# Side-chain preferences of a minibinder against a DUF433 protein

The site on this DUF433 domain-containing protein from Chloroflexota posed a problem of mixed chemistry: its helices and loops presented nonpolar side chains, charges of both signs and exposed backbone. Covering nonpolar surface is generally favorable, but stripping water from polar groups costs energy unless they find new partners.

Target sequence: MISMTAPATVVDIGSLLERTPGVVGGDLCLKGTRITIENVAMRYQTGITAEEMAAGNPDLSPALFHAGIAYYLANRALVDARIEKMVQWEERERKKFPNGVTSENAHLLELPDW

Starting 90-residue minibinder: MEQLIKLIRLEILFAKIELEEAAKKASKKELEKIFKSIFKNILAENKAALKKLKKKEAKEIVKYIYDNLMKLLKNYGDYEEFDYDFDFDD

Co-folded model of the target and the binder:
Amino acid sequence: MISMTAPATVVDIGSLLERTPGVVGGDLCLKGTRITIENVAMRYQTGITAEEMAAGNPDLSPALFHAGIAYYLANRALVDARIEKMVQWEERERKKFPNGVTSENAHLLELPDW
Amino acid sequence: MEQLIKLIRLEILFAKIELEEAAKKASKKELEKIFKSIFKNILAENKAALKKLKKKEAKEIVKYIYDNLMKLLKNYGDYEEFDYDFDFDD
């Protein structure tokens, strides 16, 4: 049997982000997680650093959060527009349930088609 | 603060959708495990922001997250309340 040693790999920074069908509607996330670019961007906007985000996620490399921030900064207009659209969508859905989302009405929520 | 609340509301919304989808195929025990993982991840993702708040405000937000997710979980079975482990340190 031939022993196959995995080569040392150089990480492509783009590979730190991925879309996974069935995970947050296929939205772009940090690799292996459900943490979206919008999530990282919103936290970055409040002044939270990549290291602070990573401290709350000790099993995740800080490189993931840095990659998410870099993607946001490189695509700020796109990501900001998506955040605004998501916020507006959530506000409309919350207004349909005057007492908030409850166990009785949670099944009525639908994600917007993208 | 307003930005944090908006982020948490969106995270709760998507977590509820994920939990509802999981409930279609998961056993009671599997669903409880998925719920605990989701709840833990939301707290971990927001830990830095929560620690910048007054302790009372942070506890209220953590309870808000827990209450919203637990109400949904209870649609799928008789689940006991459980102690959630969030370190608010004085």
């Amino acid at each position: 049997m031939i022993s196959m040693t995995a080569p040392a790999t150089v990480v492509d920074i783009g590979s730190l982000l991925e879309r996974t069908p069935g995970v947050v509607g296929g939205d772009l996330c940090l690799k292996g997680t459900r943490i979206t670019i919008e999530n990282v961007a919103m936290r970055y906007q409040t002044g939270i650093t990549a290291e602070e985000m990573a401290a709350g996620n000790p099993d995740l490399s800080p490189a993931l959060f840095h990659a998410g921030i870099a993607y946001y900064l490189a695509n700020r207009a796109l990501v900001d527009a998506r955040i605004e659209k998501m916020v507006q969508w959530e506000e409309r859905e919350r207004k349909k349930f005057p007492n908030g989302v409850t166990s009785e009405n949670a099944h009525l929520l639908e994600l917007p088609d993208w | 603060m307003e930005q944090l609340i908006k982020l948490i509301r969106l995270e709760i919304l998507f977590a509820k959708i994920e939990l509802e989808e999981a409930a279609k195929k998961a056993s009671k025990k599997e669903l409880e495990k998925i719920f605990k993982s989701i709840f833990k991840n939301i707290l971990a993702e927001n830990k830095a922001a929560l620690k910048k708040l007054k302790k009372k405000e942070a506890k209220e937000i953590v309870k808000y997250i827990y209450d919203n997710l637990m109400k949904l979980l209870k649609n799928y079975g008789d689940y006991e309340e459980f102690d959630y482990d969030f370190d608010f340190d004085d």

All structures and binding outcomes were computed, and none was measured. Each design carried a single change and was ranked against the template, meaning the best design up to that point.

## Helices 1 and 2 against the target's helical surface

The A49R variant, modelled with the target, was seemingly a weaker binder. A49, on binder helix 2, had only grazed target I48, and with arginine the complex could not be placed reliably. A long, charged side chain may have fitted poorly beside that nonpolar residue.

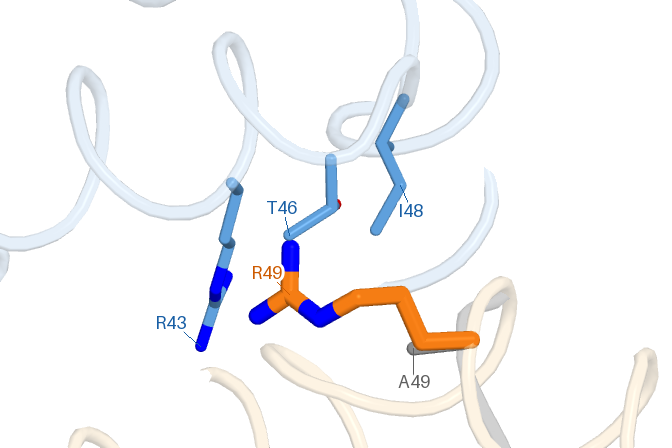
A49R laid onto the template's pose, with the old side chain in gray, the new one in orange and target R43, T46 and I48 in blue. These views use one predicted model apiece and draw its polar contacts as dashes; a bond that most other predictions lack is treated as absent in the text.

L7T, on helix 1, tended to worsen predicted binding. The leucine had rested against target N39, M42 and R43, whereas threonine gave no dependable binding geometry. Shorter and more polar, it probably covered the methionine and the arginine's hydrocarbon stem less well.

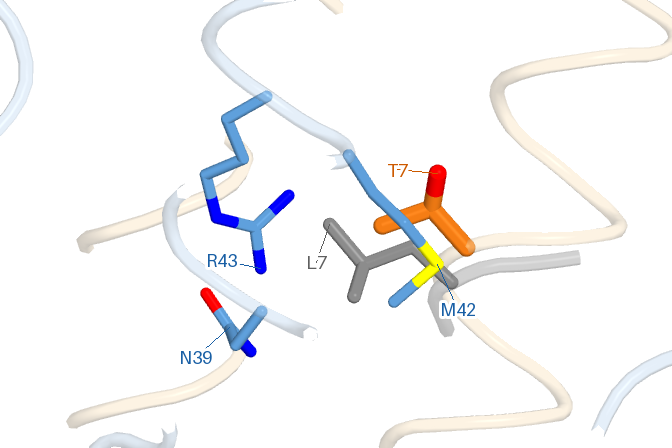
L7T with target N39, M42 and R43.

Where L10R was made, predicted affinity slipped. Binder L10 had sat among target M42, M86, V87 and E90, and the variant's placement was uncertain. Burying a charge in this largely nonpolar patch was presumably costly, even with a glutamate nearby.

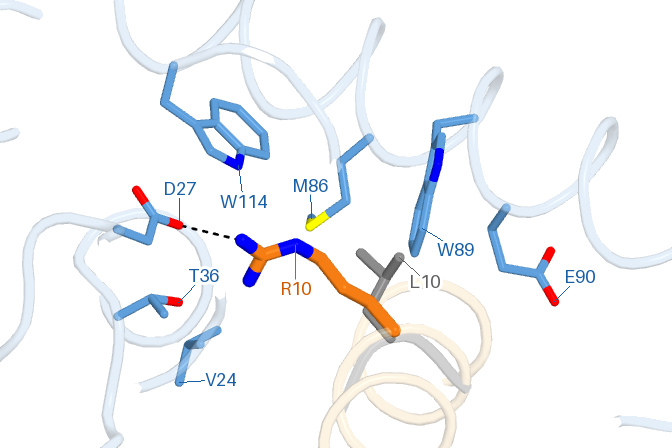
L10R with target residues including M86, W89 and E90.

The F14V variant was seemingly no different as a binder in the model, and was not carried forward. F14, on helix 1, had touched target V24, M86 and L111. Valine reached only V24, while binder K6 gained contact with target M42, so the aromatic ring appeared dispensable in this setting.

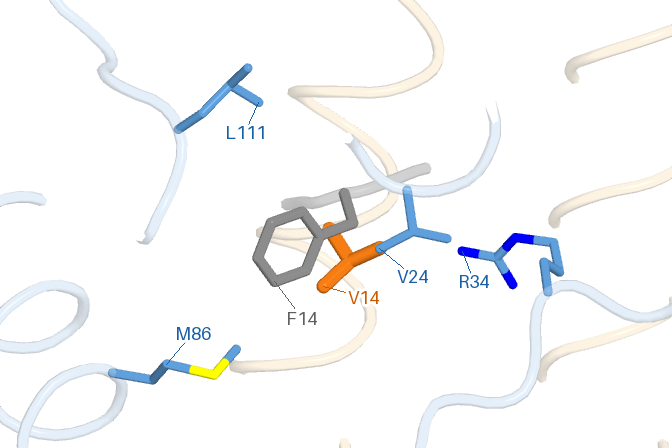
F14V with target V24, R34, M86 and L111.

Consider L7K, which lowered computed affinity. No trustworthy arrangement replaced the leucine's packing against target N39, M42 and R43. Lysine offered a long hydrocarbon stem, but its charged tip may have been unwelcome beside R43.

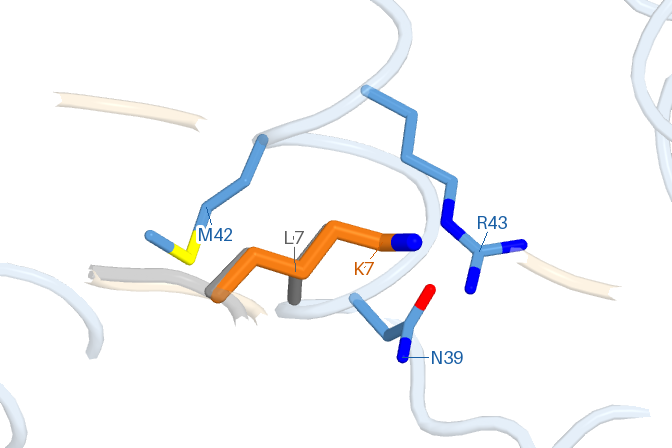
L7K laid onto the template's pose, with target N39, M42 and R43.

With K6Y on helix 1, expected affinity fell. The lysine had lightly brushed target M42 and V87, and the tyrosine variant had no well-defined binding mode. A rigid ring may have been hard to accommodate, although the contacts did not establish a cause.

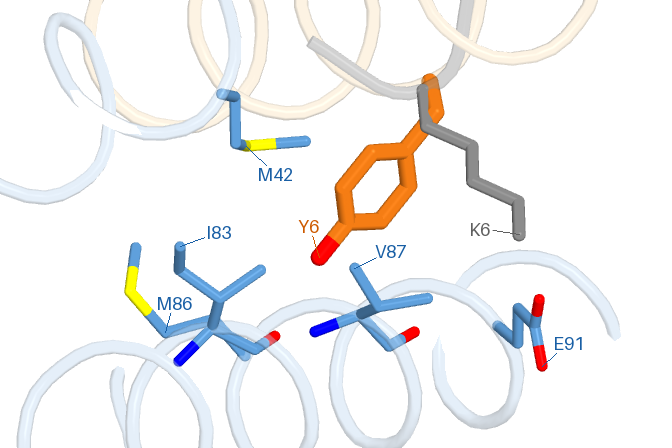
K6Y laid onto the template's pose, with target residues including M42, M86 and V87.

The L7H variant was modelled as a weaker binder. Like threonine and lysine, histidine left the binder's placement unresolved. All three added polarity where leucine had met target N39, M42 and R43, suggesting a need for a nonpolar side chain of about leucine's shape.

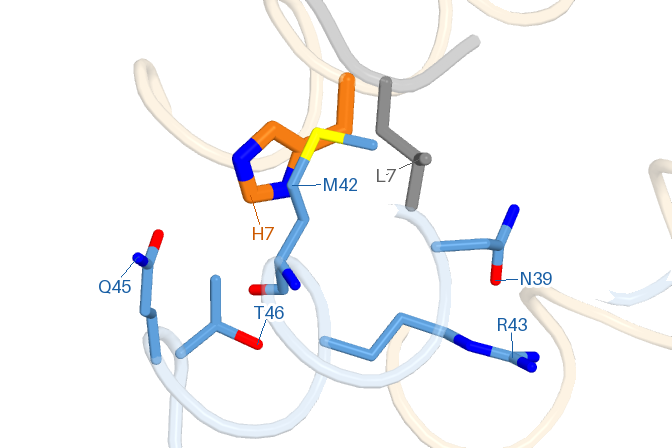
L7H with target N39, M42, R43, Q45 and T46.

## The target loop around V101

K16Q, on helix 1, tended to improve predicted binding, and this design replaced the starting sequence as the template. Lysine and glutamine both lay against target V101, so the contacts alone did not explain the gain. A neutral side chain may have been cheaper to shield from water beside the valine.

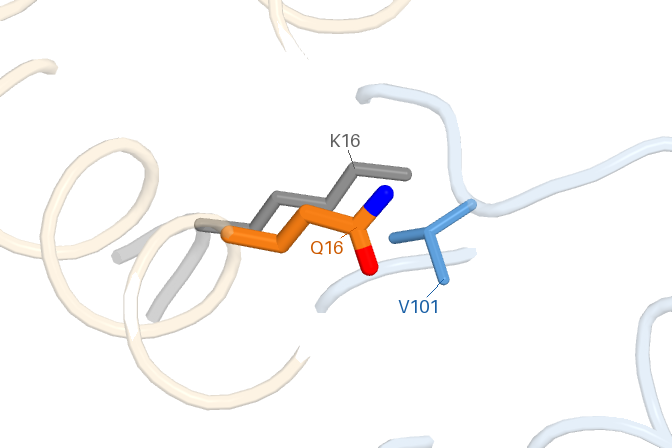
K16Q with target V101.

Where L72Q was added on helix 3, predicted affinity climbed sharply, and the template thereafter held both changes. Leucine had leaned on target V101 and T102. Glutamine stayed against V101 and hydrogen-bonded to its backbone, while binder Q3 lost a hydrogen bond to target Q45. The amide probably suited the loop because it could satisfy a backbone group that leucine could not.

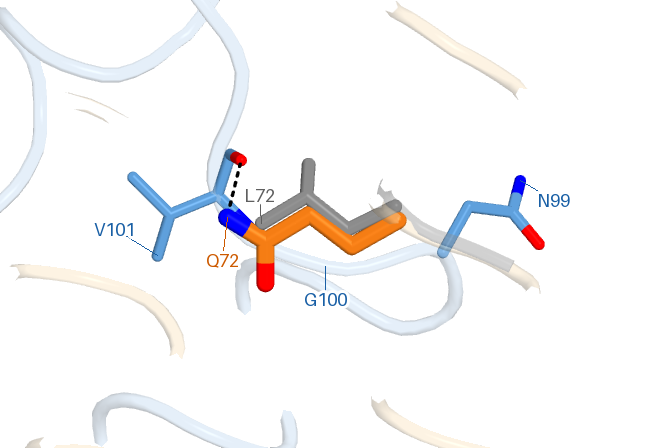
L72Q with target N99, G100 and V101, the earlier binder laid onto the new pose.

## The nonpolar patch and the charged surfaces

The L10G variant, modelled in complex, appeared to be a far weaker binder. In this template, L10 had nestled among target M42, M86, W89 and E90, whereas glycine scarcely reached W89 and E90. Other contacts shifted too, with binder F14 meeting target P112 and binder Q72 losing its packing against target V101. Glycine likely left a cavity and may also have loosened helix 1.

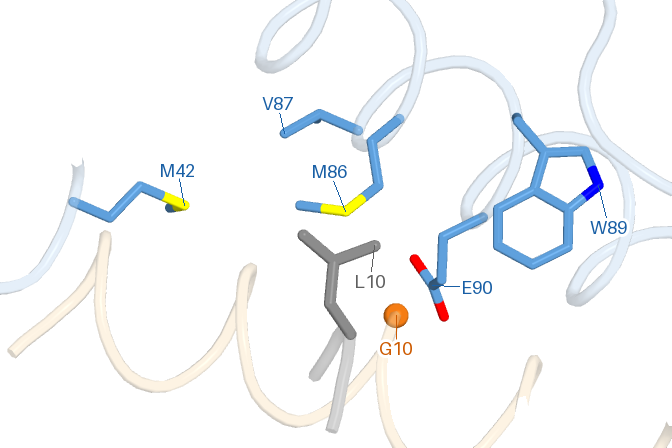
L10G with target M42, M86, V87, W89 and E90.

Consider A48K, on helix 2, which greatly worsened predicted binding. Alanine had fitted against target I48 and E52. The new lysine formed a salt bridge with E52 but did not pack against I48, and binder K52 lost both its own bridge to target E52 and its contact with target I48. The added charge thus seemed to displace an existing pairing at the expense of close packing.

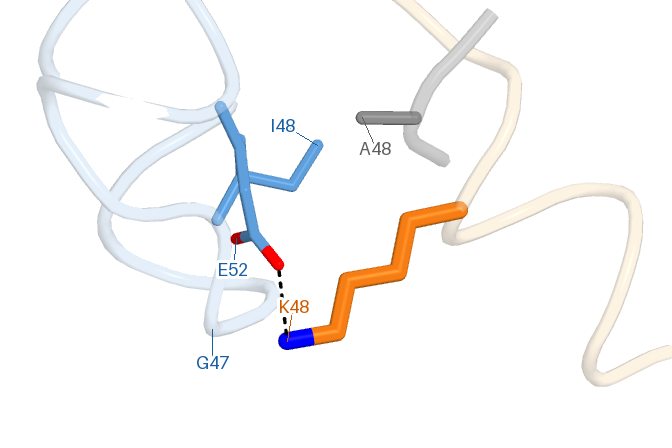
A48K with target G47, I48 and E52.

Where L10F was made, computed affinity dropped steeply. Phenylalanine retained the leucine's contacts with target M86 and E90 but not those with M42 and W89. Binder K6 also parted from target V87, although binder Q3 engaged target Q45 and T46. Alongside the arginine and glycine results, this suggested that the patch selected for shape as well as nonpolar character.

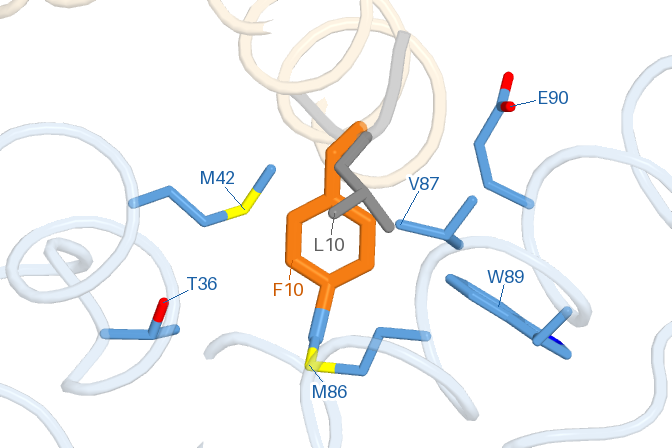
L10F with target residues including M42, M86, W89 and E90.

The R9N variant was predicted to bind about as well as the template, which kept R9. This helix 1 arginine had lain against target E90 and R94, close to the latter's positive charge, while asparagine touched only E90. Relief from repulsion may have offset the lost packing.

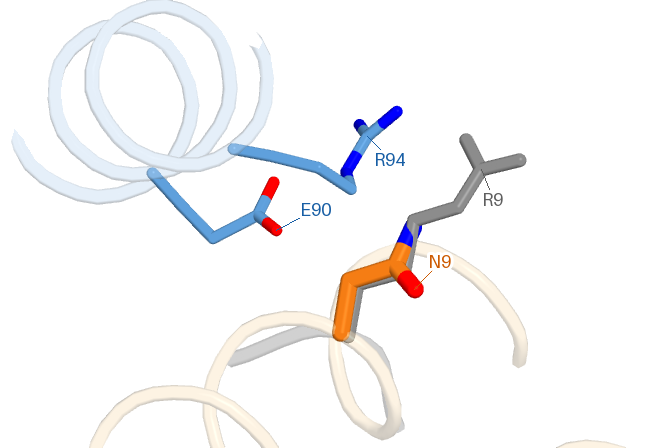
R9N with target E90 and R94.

## The regions around target G56 and V101

E45Q, on helix 2, strengthened predicted binding and joined the template. The glutamate had formed a salt bridge with target R43. Glutamine instead hydrogen-bonded to R43 through its own backbone, and also bonded to target N57 and the backbone of target G56. Binder N46 gained a hydrogen bond to target R43, and binder Q3 bonded to target Q45 and touched T46. Able both to donate and to accept hydrogen bonds, the amide plausibly supported a network worth more than the ion pair.

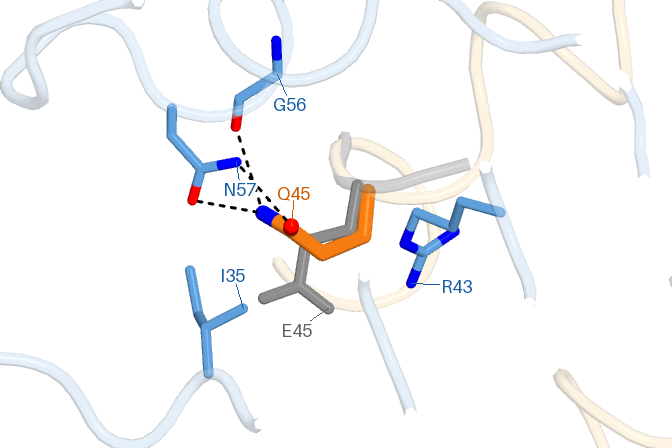
E45Q with target I35, R43, G56 and N57.

Where Q72N was made, expected affinity was preserved, and the template kept glutamine. Binder Q72 by then only packed against target V101, whereas asparagine hydrogen-bonded to that residue's backbone, as did binder Q16. Binder K71 lost its bond to the backbone of target N99. These exchanges may have balanced, and either amide seemed to suit the loop.

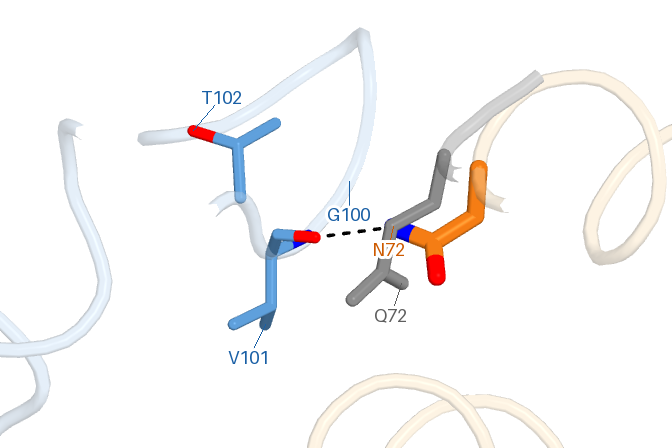
Q72N with target G100, V101 and T102.

The modelled A44K variant seemed little different as a binder and was not retained. Alanine, on helix 2, had barely reached target G56, and lysine settled against it. Binder L4 gained contact with target T46, but binder Q3 lost its hold on target Q45 and T46, perhaps cancelling any benefit.

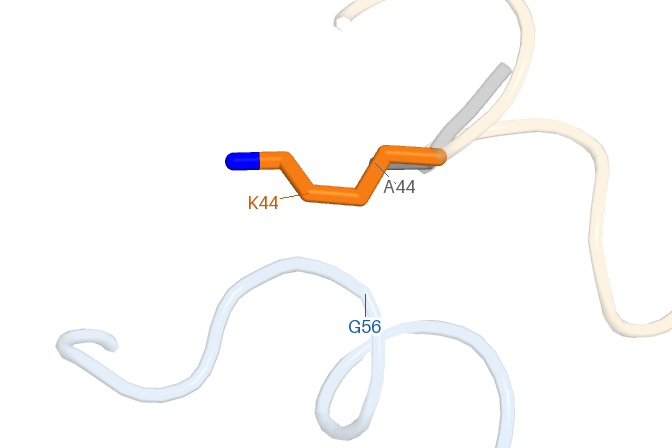
A44K with target G56.

Q16H tended to leave predicted binding alone, so glutamine stayed. Both residues rested on target V101. On helix 3, binder K71 and Q72 picked up target T102 and binder N75 packed against target S103, while K71 ceased packing against target N99. Histidine is mostly uncharged at neutral pH, so the result fitted a preference for neutrality at binder position 16.

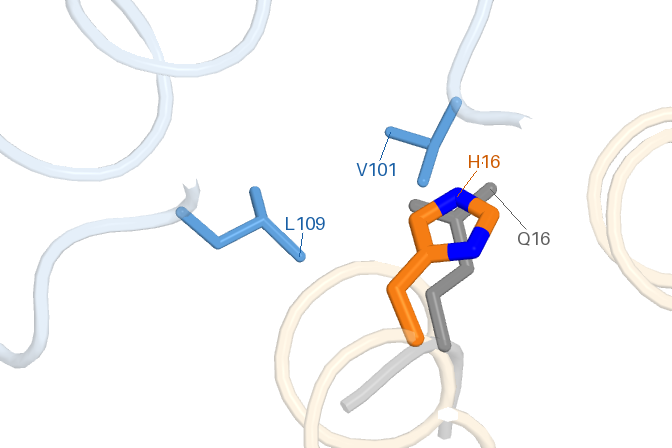
Q16H with target V101 and L109.

## The whole interface

The best design combined K16Q, L72Q and E45Q. It ranked far above the start in predicted binding, and its interface was modelled with confidence.

Final sequence: MEQLIKLIRLEILFAQIELEEAAKKASKKELEKIFKSIFKNILAQNKAALKKLKKKEAKEIVKYIYDNLMKQLKNYGDYEEFDYDFDFDD

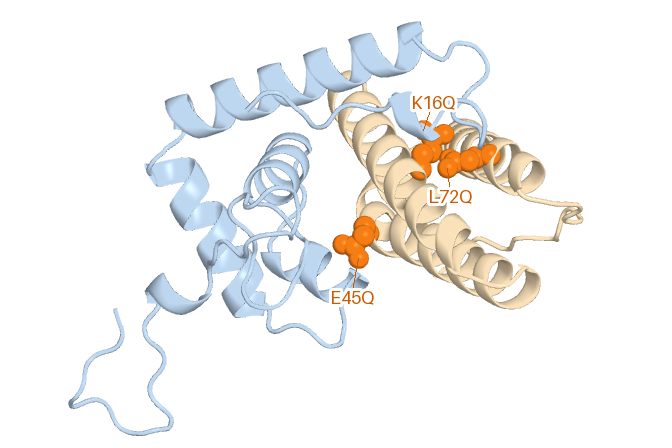
The final complex, with the target in pale blue, the binder in pale orange and the side chains changed by K16Q, E45Q and L72Q as orange spheres.

The predictions favored leucines at binder positions 7 and 10, the first against target M42 and R43 and the second among target M42, M86, W89 and E90. Binder L13 and I17 extended this packing, and binder E11 paired with target N39 and R43, although these three were never varied. Around this core, neutral polar side chains were preferred: glutamine or histidine at 16 and glutamine or asparagine at 72, both beside target V101, and glutamine at 45 for target R43, G56 and N57. Binder positions 9, 14 and 44 each tolerated the one alternative tried.

The predictions also favored keeping alanine at binder positions 48 and 49, near target I48, and leaving binder K52 to pair with target E52. They argued against long cationic side chains at those alanines, tyrosine at 6, polar residues at 7, and a charge, a gap or an aromatic ring at 10.